Designing a minibinder for a leucine-rich repeat protein

The target is a leucine-rich repeat domain-containing protein from a Chlamydiota bacterium.

Target sequence: MNINSIIKIWERIQNDYPRLLDYPDFTQLEDETCSAIIEKFDVWTKKNKDNISRLHLDILNLKYLPEAIGNLSKLECLWLGNNQISTLPETLGNLRNLKKLWLGNNPIGTLPENVEKFIKSIEEKD

Starting binder sequence: QPYMSSSNYSEEYIERKAEELGKKASPEEIREVIREMREQGVDEKKVDLFKSYAHHAEFKRELAAQ

Backbone model:
Amino acid sequence: MNINSIIKIWERIQNDYPRLLDYPDFTQLEDETCSAIIEKFDVWTKKNKDNISRLHLDILNLKYLPEAIGNLSKLECLWLGNNQISTLPETLGNLRNLKKLWLGNNPIGTLPENVEKFIKSIEEKD
Amino acid sequence: QPYMSSSNYSEEYIERKAEELGKKASPEEIREVIREMREQGVDEKKVDLFKSYAHHAEFKRELAAQ
Repeated sequence: MNINSIIKIWERIQNDYPRLLDYPDFTQLEDETCSAIIEKFDVWTKKNKDNISRLHLDILNLKYLPEAIGNLSKLECLWLGNNQISTLPETLGNLRNLKKLWLGNNPIGTLPENVEKFIKSIEEKD
Repeated sequence: QPYMSSSNYSEEYIERKAEELGKKASPEEIREVIREMREQGVDEKKVDLFKSYAHHAEFKRELAAQ
């Protein structure tokens, strides 16, 4: 798991949602294990899930989208354009309120069947 | 006068133009620029780059208005 993607996403969220609580000290986070960072982000997203309806994660040089994004059940719009993402987590299907998903200019390869069906269901509603 | 072809849309130019429009143009005006880029044969990767910068600037403008 590439933890740099988690750190980039978390910092972008702080930039766009500066009033949410319990952001980590990112300088201290770099000294932690990958598993600790993954767990902290999972806990944080569950705690703040009701306060995040739109995420703009374009142009962050992301290689992965962490599974914890699926915790943000109120998310209605997810922009992931212009990254290096080749696959998506199965937890993406937990985003039942998602109305807009944009993946332009990513090297998307073979997706899990449930993820592919989920994405198509969003495109058909547009 | 300089000829504007699809090859003249540098990534730096696209970033600056998209951010400028996203800060003040309507969503309809932005869609029209995208349509023009496609009519001129601009590469879809560059169109996608424009969309990313423009939408993020729009989003930041909306957040600042709160």

All structures and outcomes described here are computed predictions, and none has been measured.

If S52A/E62S is made in the binder's third helix, does binding suffer? No, it is predicted to hold about steady. The starting design has no reliable placement on the target, so there are no old contacts to compare. In the variant, binder Ala52 rests against target Asp58 and Ile59, and binder Ser62 grazes target Arg54. These contacts bring no clear gain, and the starting design is kept.

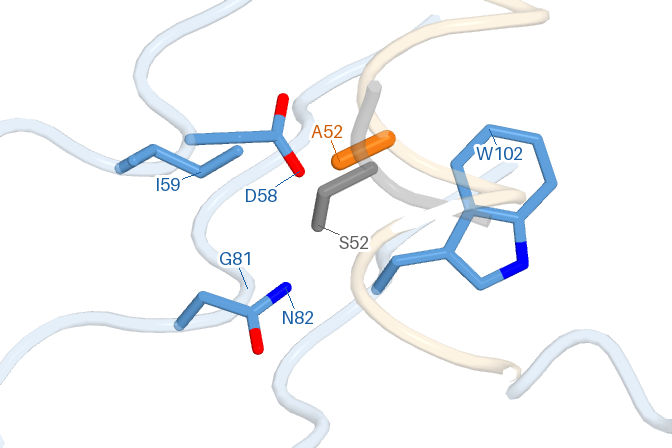
S52A near target Asp58, Ile59 and Asn82, with the old side chain gray, the new one orange and target residues blue. Each close-up shows one of several predicted models, with close polar atoms joined by dashes; the description keeps to bonds found in a majority of the models.

Is D48T/S52E/H56F/L63N likely to strengthen binding? No, it probably weakens it. The changes move a negative charge along the third helix, add a nonpolar ring and replace a leucine with a polar amide. Neither this variant nor the starting design docks convincingly, so contacts cannot explain the decline.

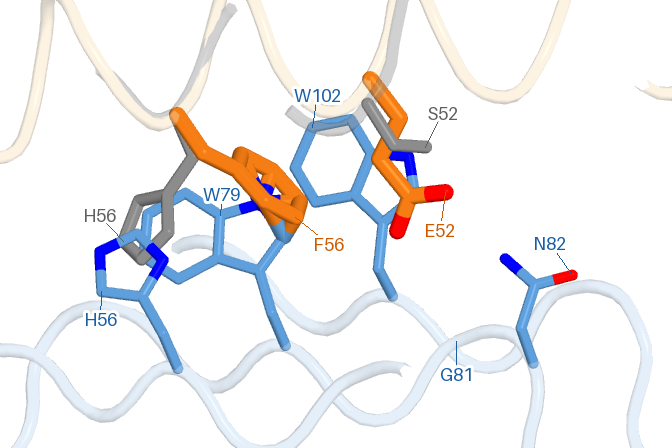
S52E/H56F near target His56, Trp79 and Asn82, with the old binder laid onto the new pose.

After Y53D/F59I, how well does the binder bind? Probably less well than the starting design. The third helix loses two aromatic rings, and with them perhaps some useful packing surface, but there is no dependable model of the complex to confirm this.

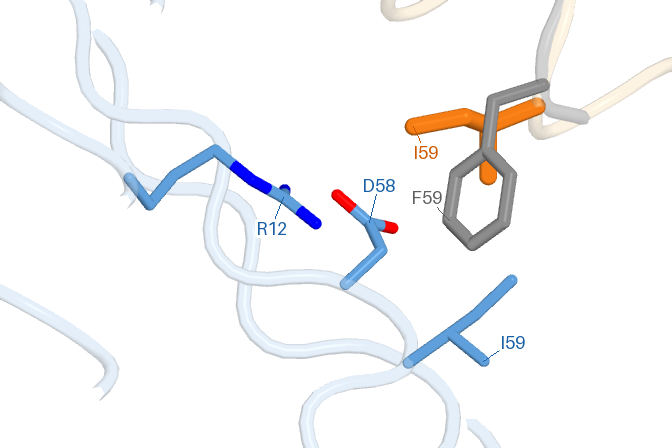
F59I near target Arg12, Asp58 and Ile59, with the old binder superimposed on the new pose.

Does binding suffer with E62G alone? Yes, it is predicted to. Glycine removes the binder's acidic side chain and tends to destabilize helices. Since serine was tolerated here alongside S52A, lost charge may not be the whole explanation, though the docking is too uncertain to tell.

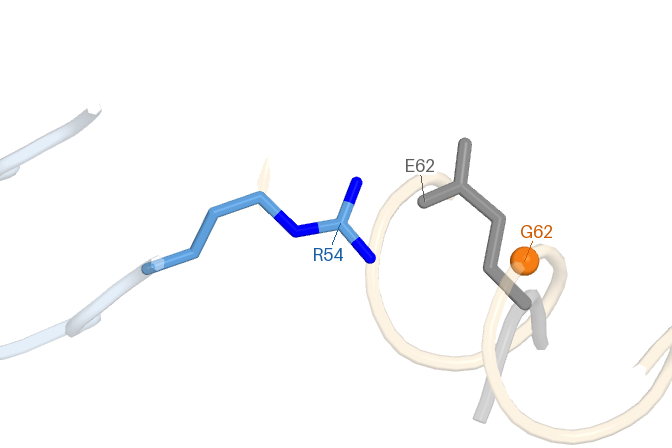
E62G near target Arg54.

Is K60A likely to strengthen binding? No, it is expected to weaken it. A long, positively charged side chain on the third helix shrinks to a methyl group. Alanine generally suits helices, so the lysine may offer something of its own, but neither model shows a trustworthy contact.

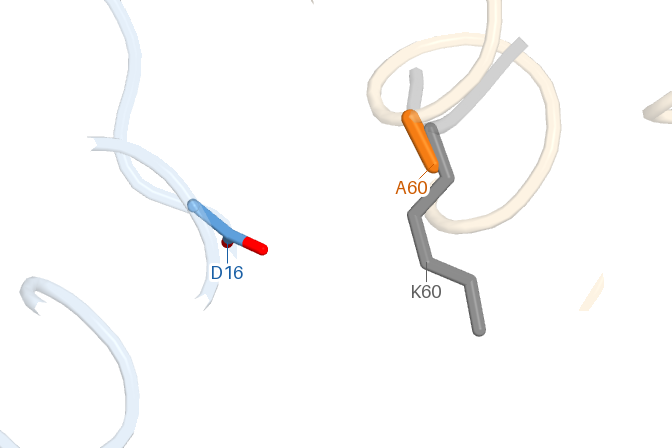
K60A near target Asp16.

How well does the binder bind after L49F/K60Y? Less well than before, according to the prediction. Two added aromatic rings on the third helix leave its placement unresolved, and their effects cannot be separated. The starting design remains the best design so far.

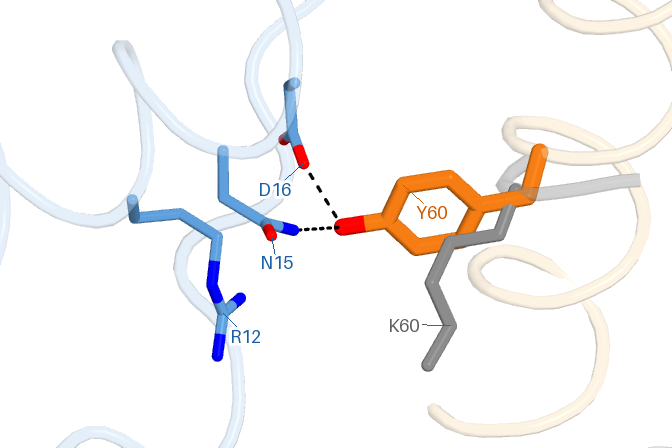
K60Y near target Arg12, Asn15 and Asp16.

If D48N/K51R is made, does binding suffer? No, predicted binding improves, and the third helix now takes up a definite position. Binder Asn48 forms a backbone hydrogen bond with target Asn82 and lies against target Trp102 and Asn105. Binder Arg51 rests on target Trp79 and Trp102, both in strands.

A neutral amide may be easier to place beside a tryptophan than a charged carboxylate, and arginine's flat end is well suited to aromatic rings. Either change or both could be responsible, and both are carried forward.

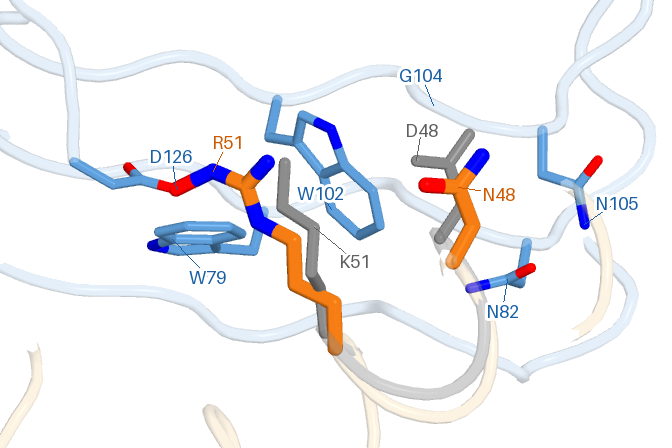
D48N/K51R near target Trp79, Asn82, Trp102 and Asn105.

Is adding H55F/E62Q likely to strengthen binding? No, the prediction is weaker binding. In the best design so far, binder His55 contacts target Trp79, and binder Glu62 forms a salt bridge with target Arg54. The variant no longer docks reliably. Glutamine cannot keep the charge pairing and phenylalanine lacks histidine's polar atoms, so either could contribute.

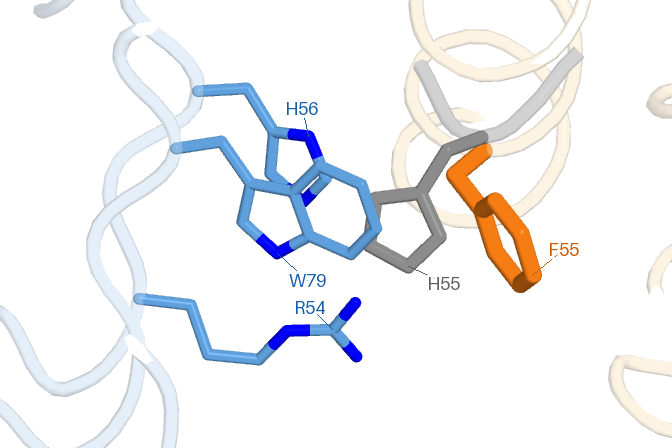
H55F near target Arg54, His56 and Trp79.

After F59Y, how well does the binder bind? Probably less well than before. Binder Phe59 nestles against target Asp16, Arg54 and His56, whereas with tyrosine the whole placement becomes uncertain. The only addition is a hydroxyl, which suggests that this site lacks either the room or a suitable partner for a polar group at the ring's tip.

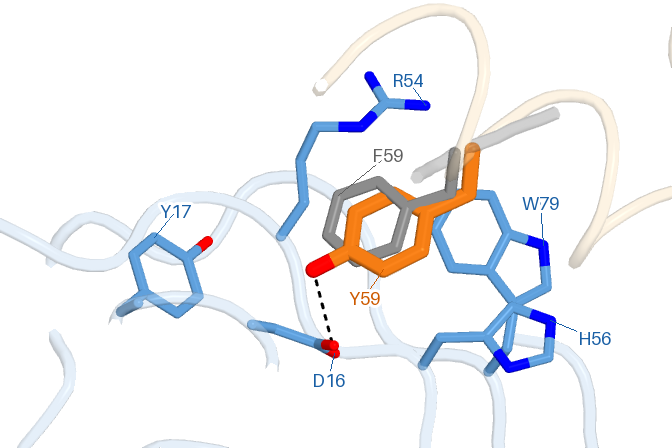
F59Y near target Asp16, Tyr17, Arg54 and His56.

If the binder receives H56Y, does binding suffer? No, it is predicted to improve greatly. The old histidine, in the third helix, touches target Arg12 and the target's own His56. Tyrosine keeps those contacts, also lies against target Asp16, and hydrogen bonds to target Asn15 and Asp16. Nearby, binder Lys60 gains a hydrogen bond to the backbone of target Asn15.

The longer side chain appears to deliver a hydroxyl to polar groups on the target's helix while its ring preserves the packing. H56Y joins D48N/K51R in the best design so far.

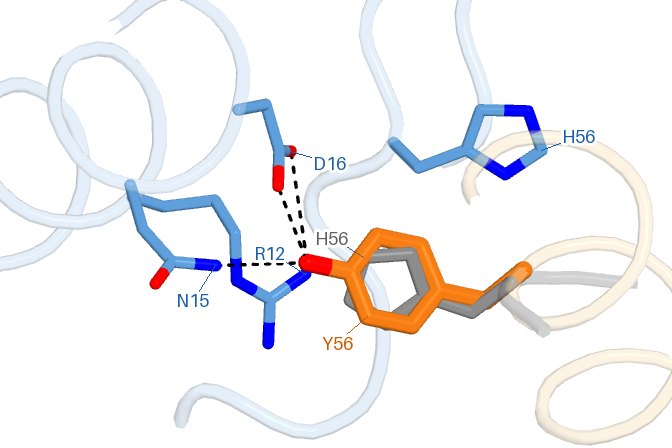
Binder H56Y near target Arg12, Asn15, Asp16 and His56.

Is N48H/L49F/Y56V/E58D likely to strengthen binding? No, predicted binding is far weaker, and no clear docking remains. Beforehand, binder Asn48 and Leu49 both meet target Asn82, binder Tyr56 bonds to target Asn15 and Asp16, and binder Glu58 pairs with target Arg54. Valine cannot supply tyrosine's hydrogen bonds, a plausible cost, though the shorter acid and the two new rings may also matter.

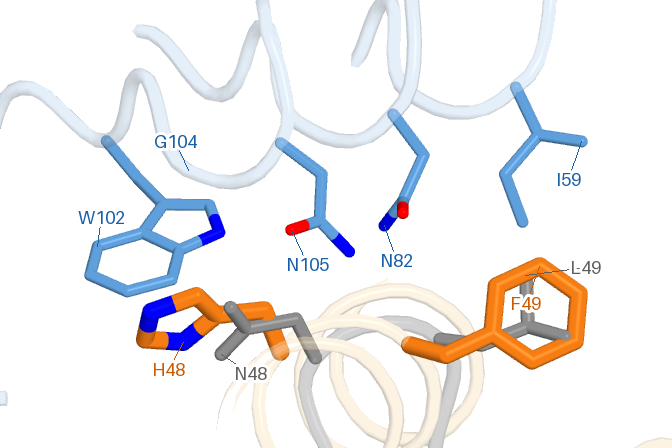
N48H/L49F near target Ile59, Asn82, Trp102 and Asn105.

How does the binder fare after L49K/Y56R? It is expected to bind less well. Binder Leu49 sits against target Ile59 and Asn82, whereas lysine only brushes target Asn82 and Asn105. Binder Arg56 keeps a hydrogen bond to target Asn15 and makes a salt bridge with target Asp16, but brings its positive charge close to target Arg12.

Among other shifts, binder Phe59 gains contact with target Trp79 as binder Arg51 loses it, and binder Glu58 loses its salt bridge to target Arg54. Repulsion and lost contacts may together outweigh the gains.

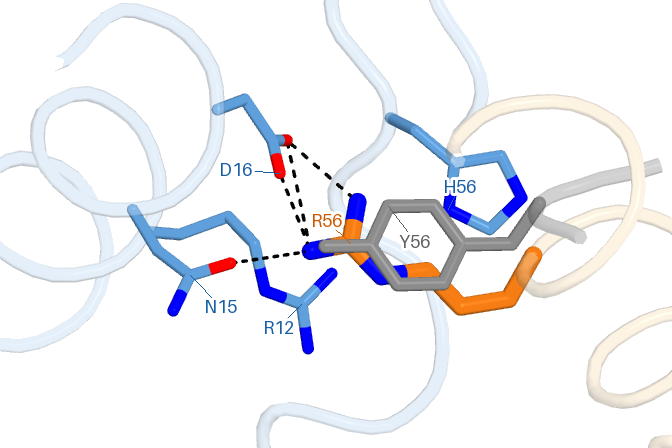
Y56R near target Arg12, Asn15, Asp16 and His56.

If Y13E/R16E/K24E/R31E is made, does binding suffer? No, computed binding improves. Binder positions 13, 16 and 24, in the first helix, have no lasting target contact before or after. Binder Arg31, in the second helix, skims target Glu124 and Asp126, and glutamate gives up that touch. Binder Lys45 and Asn48 also lose hydrogen bonds to target Asn105. The contacts do not explain the improvement, and all four changes are carried forward together.

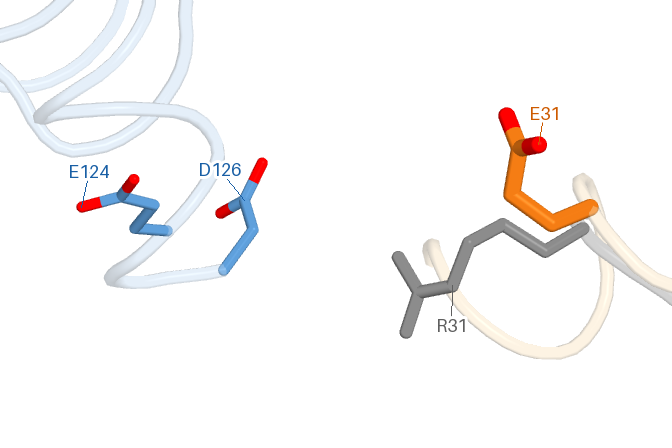
R31E near target Glu124 and Asp126.

Is K45D/R51Y/F59K/K60F likely to strengthen binding? No, it is predicted to weaken it sharply, leaving the binder without a reliable placement. The variant gives up the ring of binder Phe59, which lies against target Asp16, Tyr17, Arg54 and His56, and the salt bridge from binder Lys60 to target Asp16. It also replaces binder Arg51 on the target's tryptophans. Binder Lys59 might be repelled by target Arg54, but no single cause is isolated.

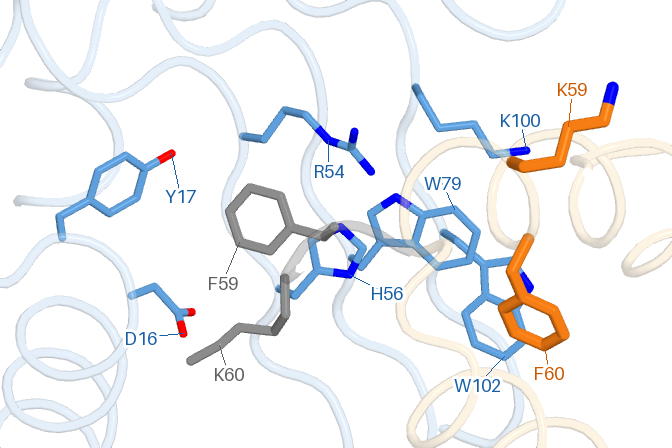
F59K/K60F near target Asp16, Tyr17, Arg54 and His56, with the variant laid onto the earlier design's pose.

After E44K, how well does the binder bind? Probably about as well as before. Binder position 44 makes no persistent target contact with either charge, which may be why the reversal is tolerated. Binder Lys45 and Asn48 regain their hydrogen bonds to target Asn105 without clear benefit, and the change is not kept.

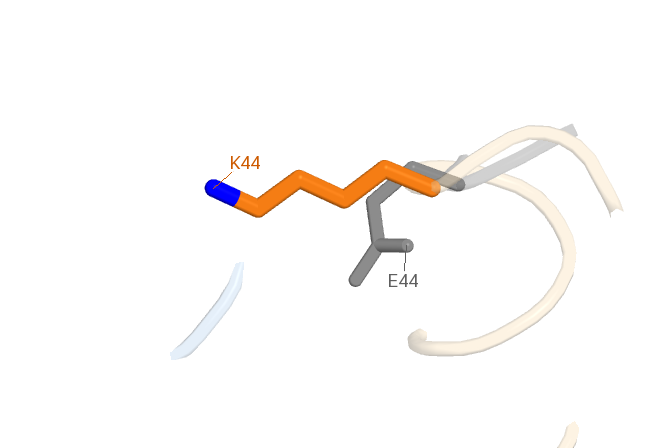
E44K, with no target residue close enough to be drawn.

Does binding suffer if K45Q/N48V/L49V/L63Y is made? Yes, severely in the prediction, and the docking becomes uncertain. In the best design so far, binder Asn48 and Leu49 meet target Asn82, binder Lys45 grazes target Asn105, and binder Leu63 touches target Asp16. Adjacent valines may fit the target's loops poorly and favor the helix less, though the other two changes could share the blame.

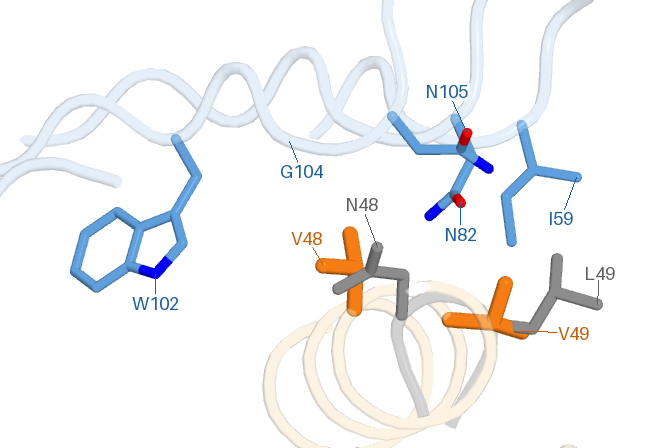
N48V/L49V near target Ile59, Asn82, Trp102 and Asn105.

Is N48D/Y56I/F59W/L63H likely to strengthen binding? No, modelled binding is much weaker, with no dependable arrangement of the complex. The variant restores the acid at binder position 48, which faces target Trp102, and removes the binder tyrosine that bonds to target Asn15 and Asp16. Undoing features of earlier gains is a plausible cause, but binder Phe59 and Leu63, both against target Asp16, are replaced too.

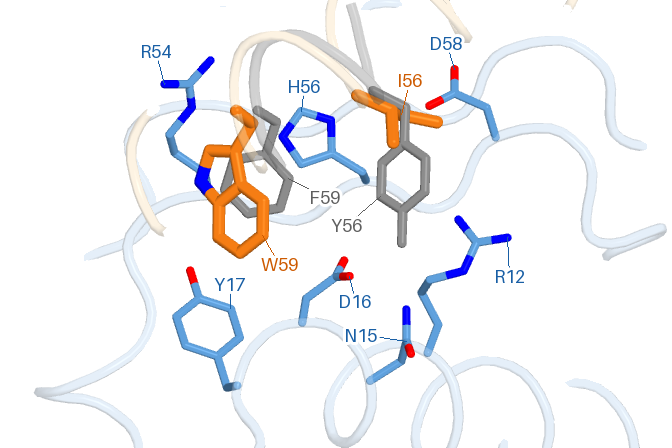
Y56I/F59W near target Arg12, Asn15, Asp16, Arg54 and His56.

After K45E/R51F/Y53W/F59W, how well does the binder bind? Far less well, by prediction, although many contacts persist. Binder Phe51 still lies on target Trp79 and Trp102, and binder Trp53 on target Ile59. Binder Trp59 contacts target Tyr17, Arg54 and His56 and hydrogen bonds to target Asp16, while binder Glu45 and Asn48 gain hydrogen bonds to target Asn105.

Binder Tyr56, however, loses its packing against target Asp16, perhaps crowded by the larger ring at binder position 59. The contacts alone do not account for so large a decline, and the variant is set aside.

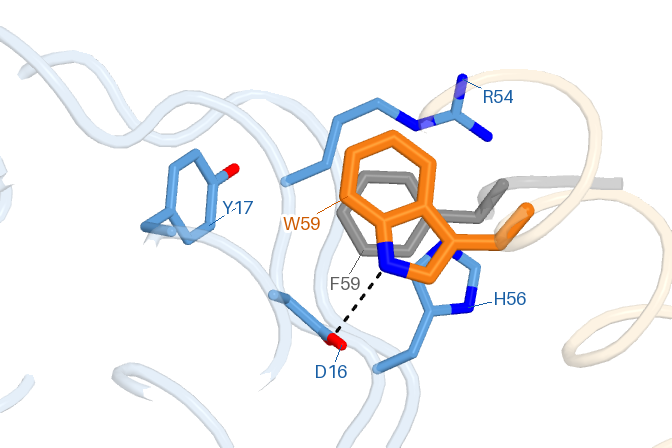
F59W near target Asp16, Tyr17, Arg54 and His56.

Which design is best overall? It is the one carrying Y13E/R16E/K24E/R31E/D48N/K51R/H56Y, which is predicted to bind far better than the start and has a confidently modelled interface.

Final binder sequence: QPYMSSSNYSEEEIEEKAEELGKEASPEEIEEVIREMREQGVDEKKVNLFRSYAHYAEFKRELAAQ

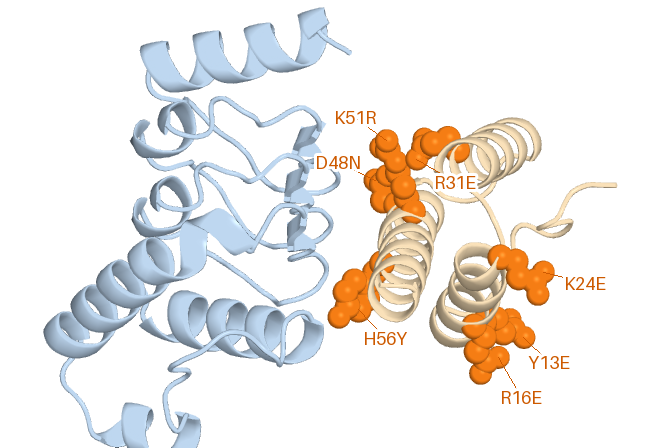
The final complex, with the target pale blue, the binder pale orange and side chains that differ from the start as orange spheres.

What does this target want from a binder? The predictions favor one helix lying across the target's strands and reaching the loops and helix beside them. The clearest preference is for tyrosine at binder position 56, packing against target Arg12 and His56 and hydrogen bonding to target Asn15 and Asp16. Also favored, as a pair, are a neutral amide at binder position 48, by target Asn82 and Trp102, and arginine at binder position 51, over target Trp79 and Trp102. At binder position 59, a plain phenyl ring fares best among the side chains tried.

Around these, binder Glu58 and Glu62 offer negative charges to target Arg54, and binder Lys60 a positive one to target Asp16. Binder Ser52 hydrogen bonds to target Asp58 and Asn82, while binder Leu49, Tyr53, His55 and Leu63 add packing. The glutamates introduced on the first two helices are favored as a group, for reasons that remain unclear.

The predictions argue against adding a hydroxyl to binder Phe59 and, at least in the starting design, against K60A and E62G. Variants that replace binder Asn48, Leu49, Arg51 or Tyr56 also fare worse, though always with other changes present. Larger rings and extra hydrogen bonds do not by themselves bring better predicted binding.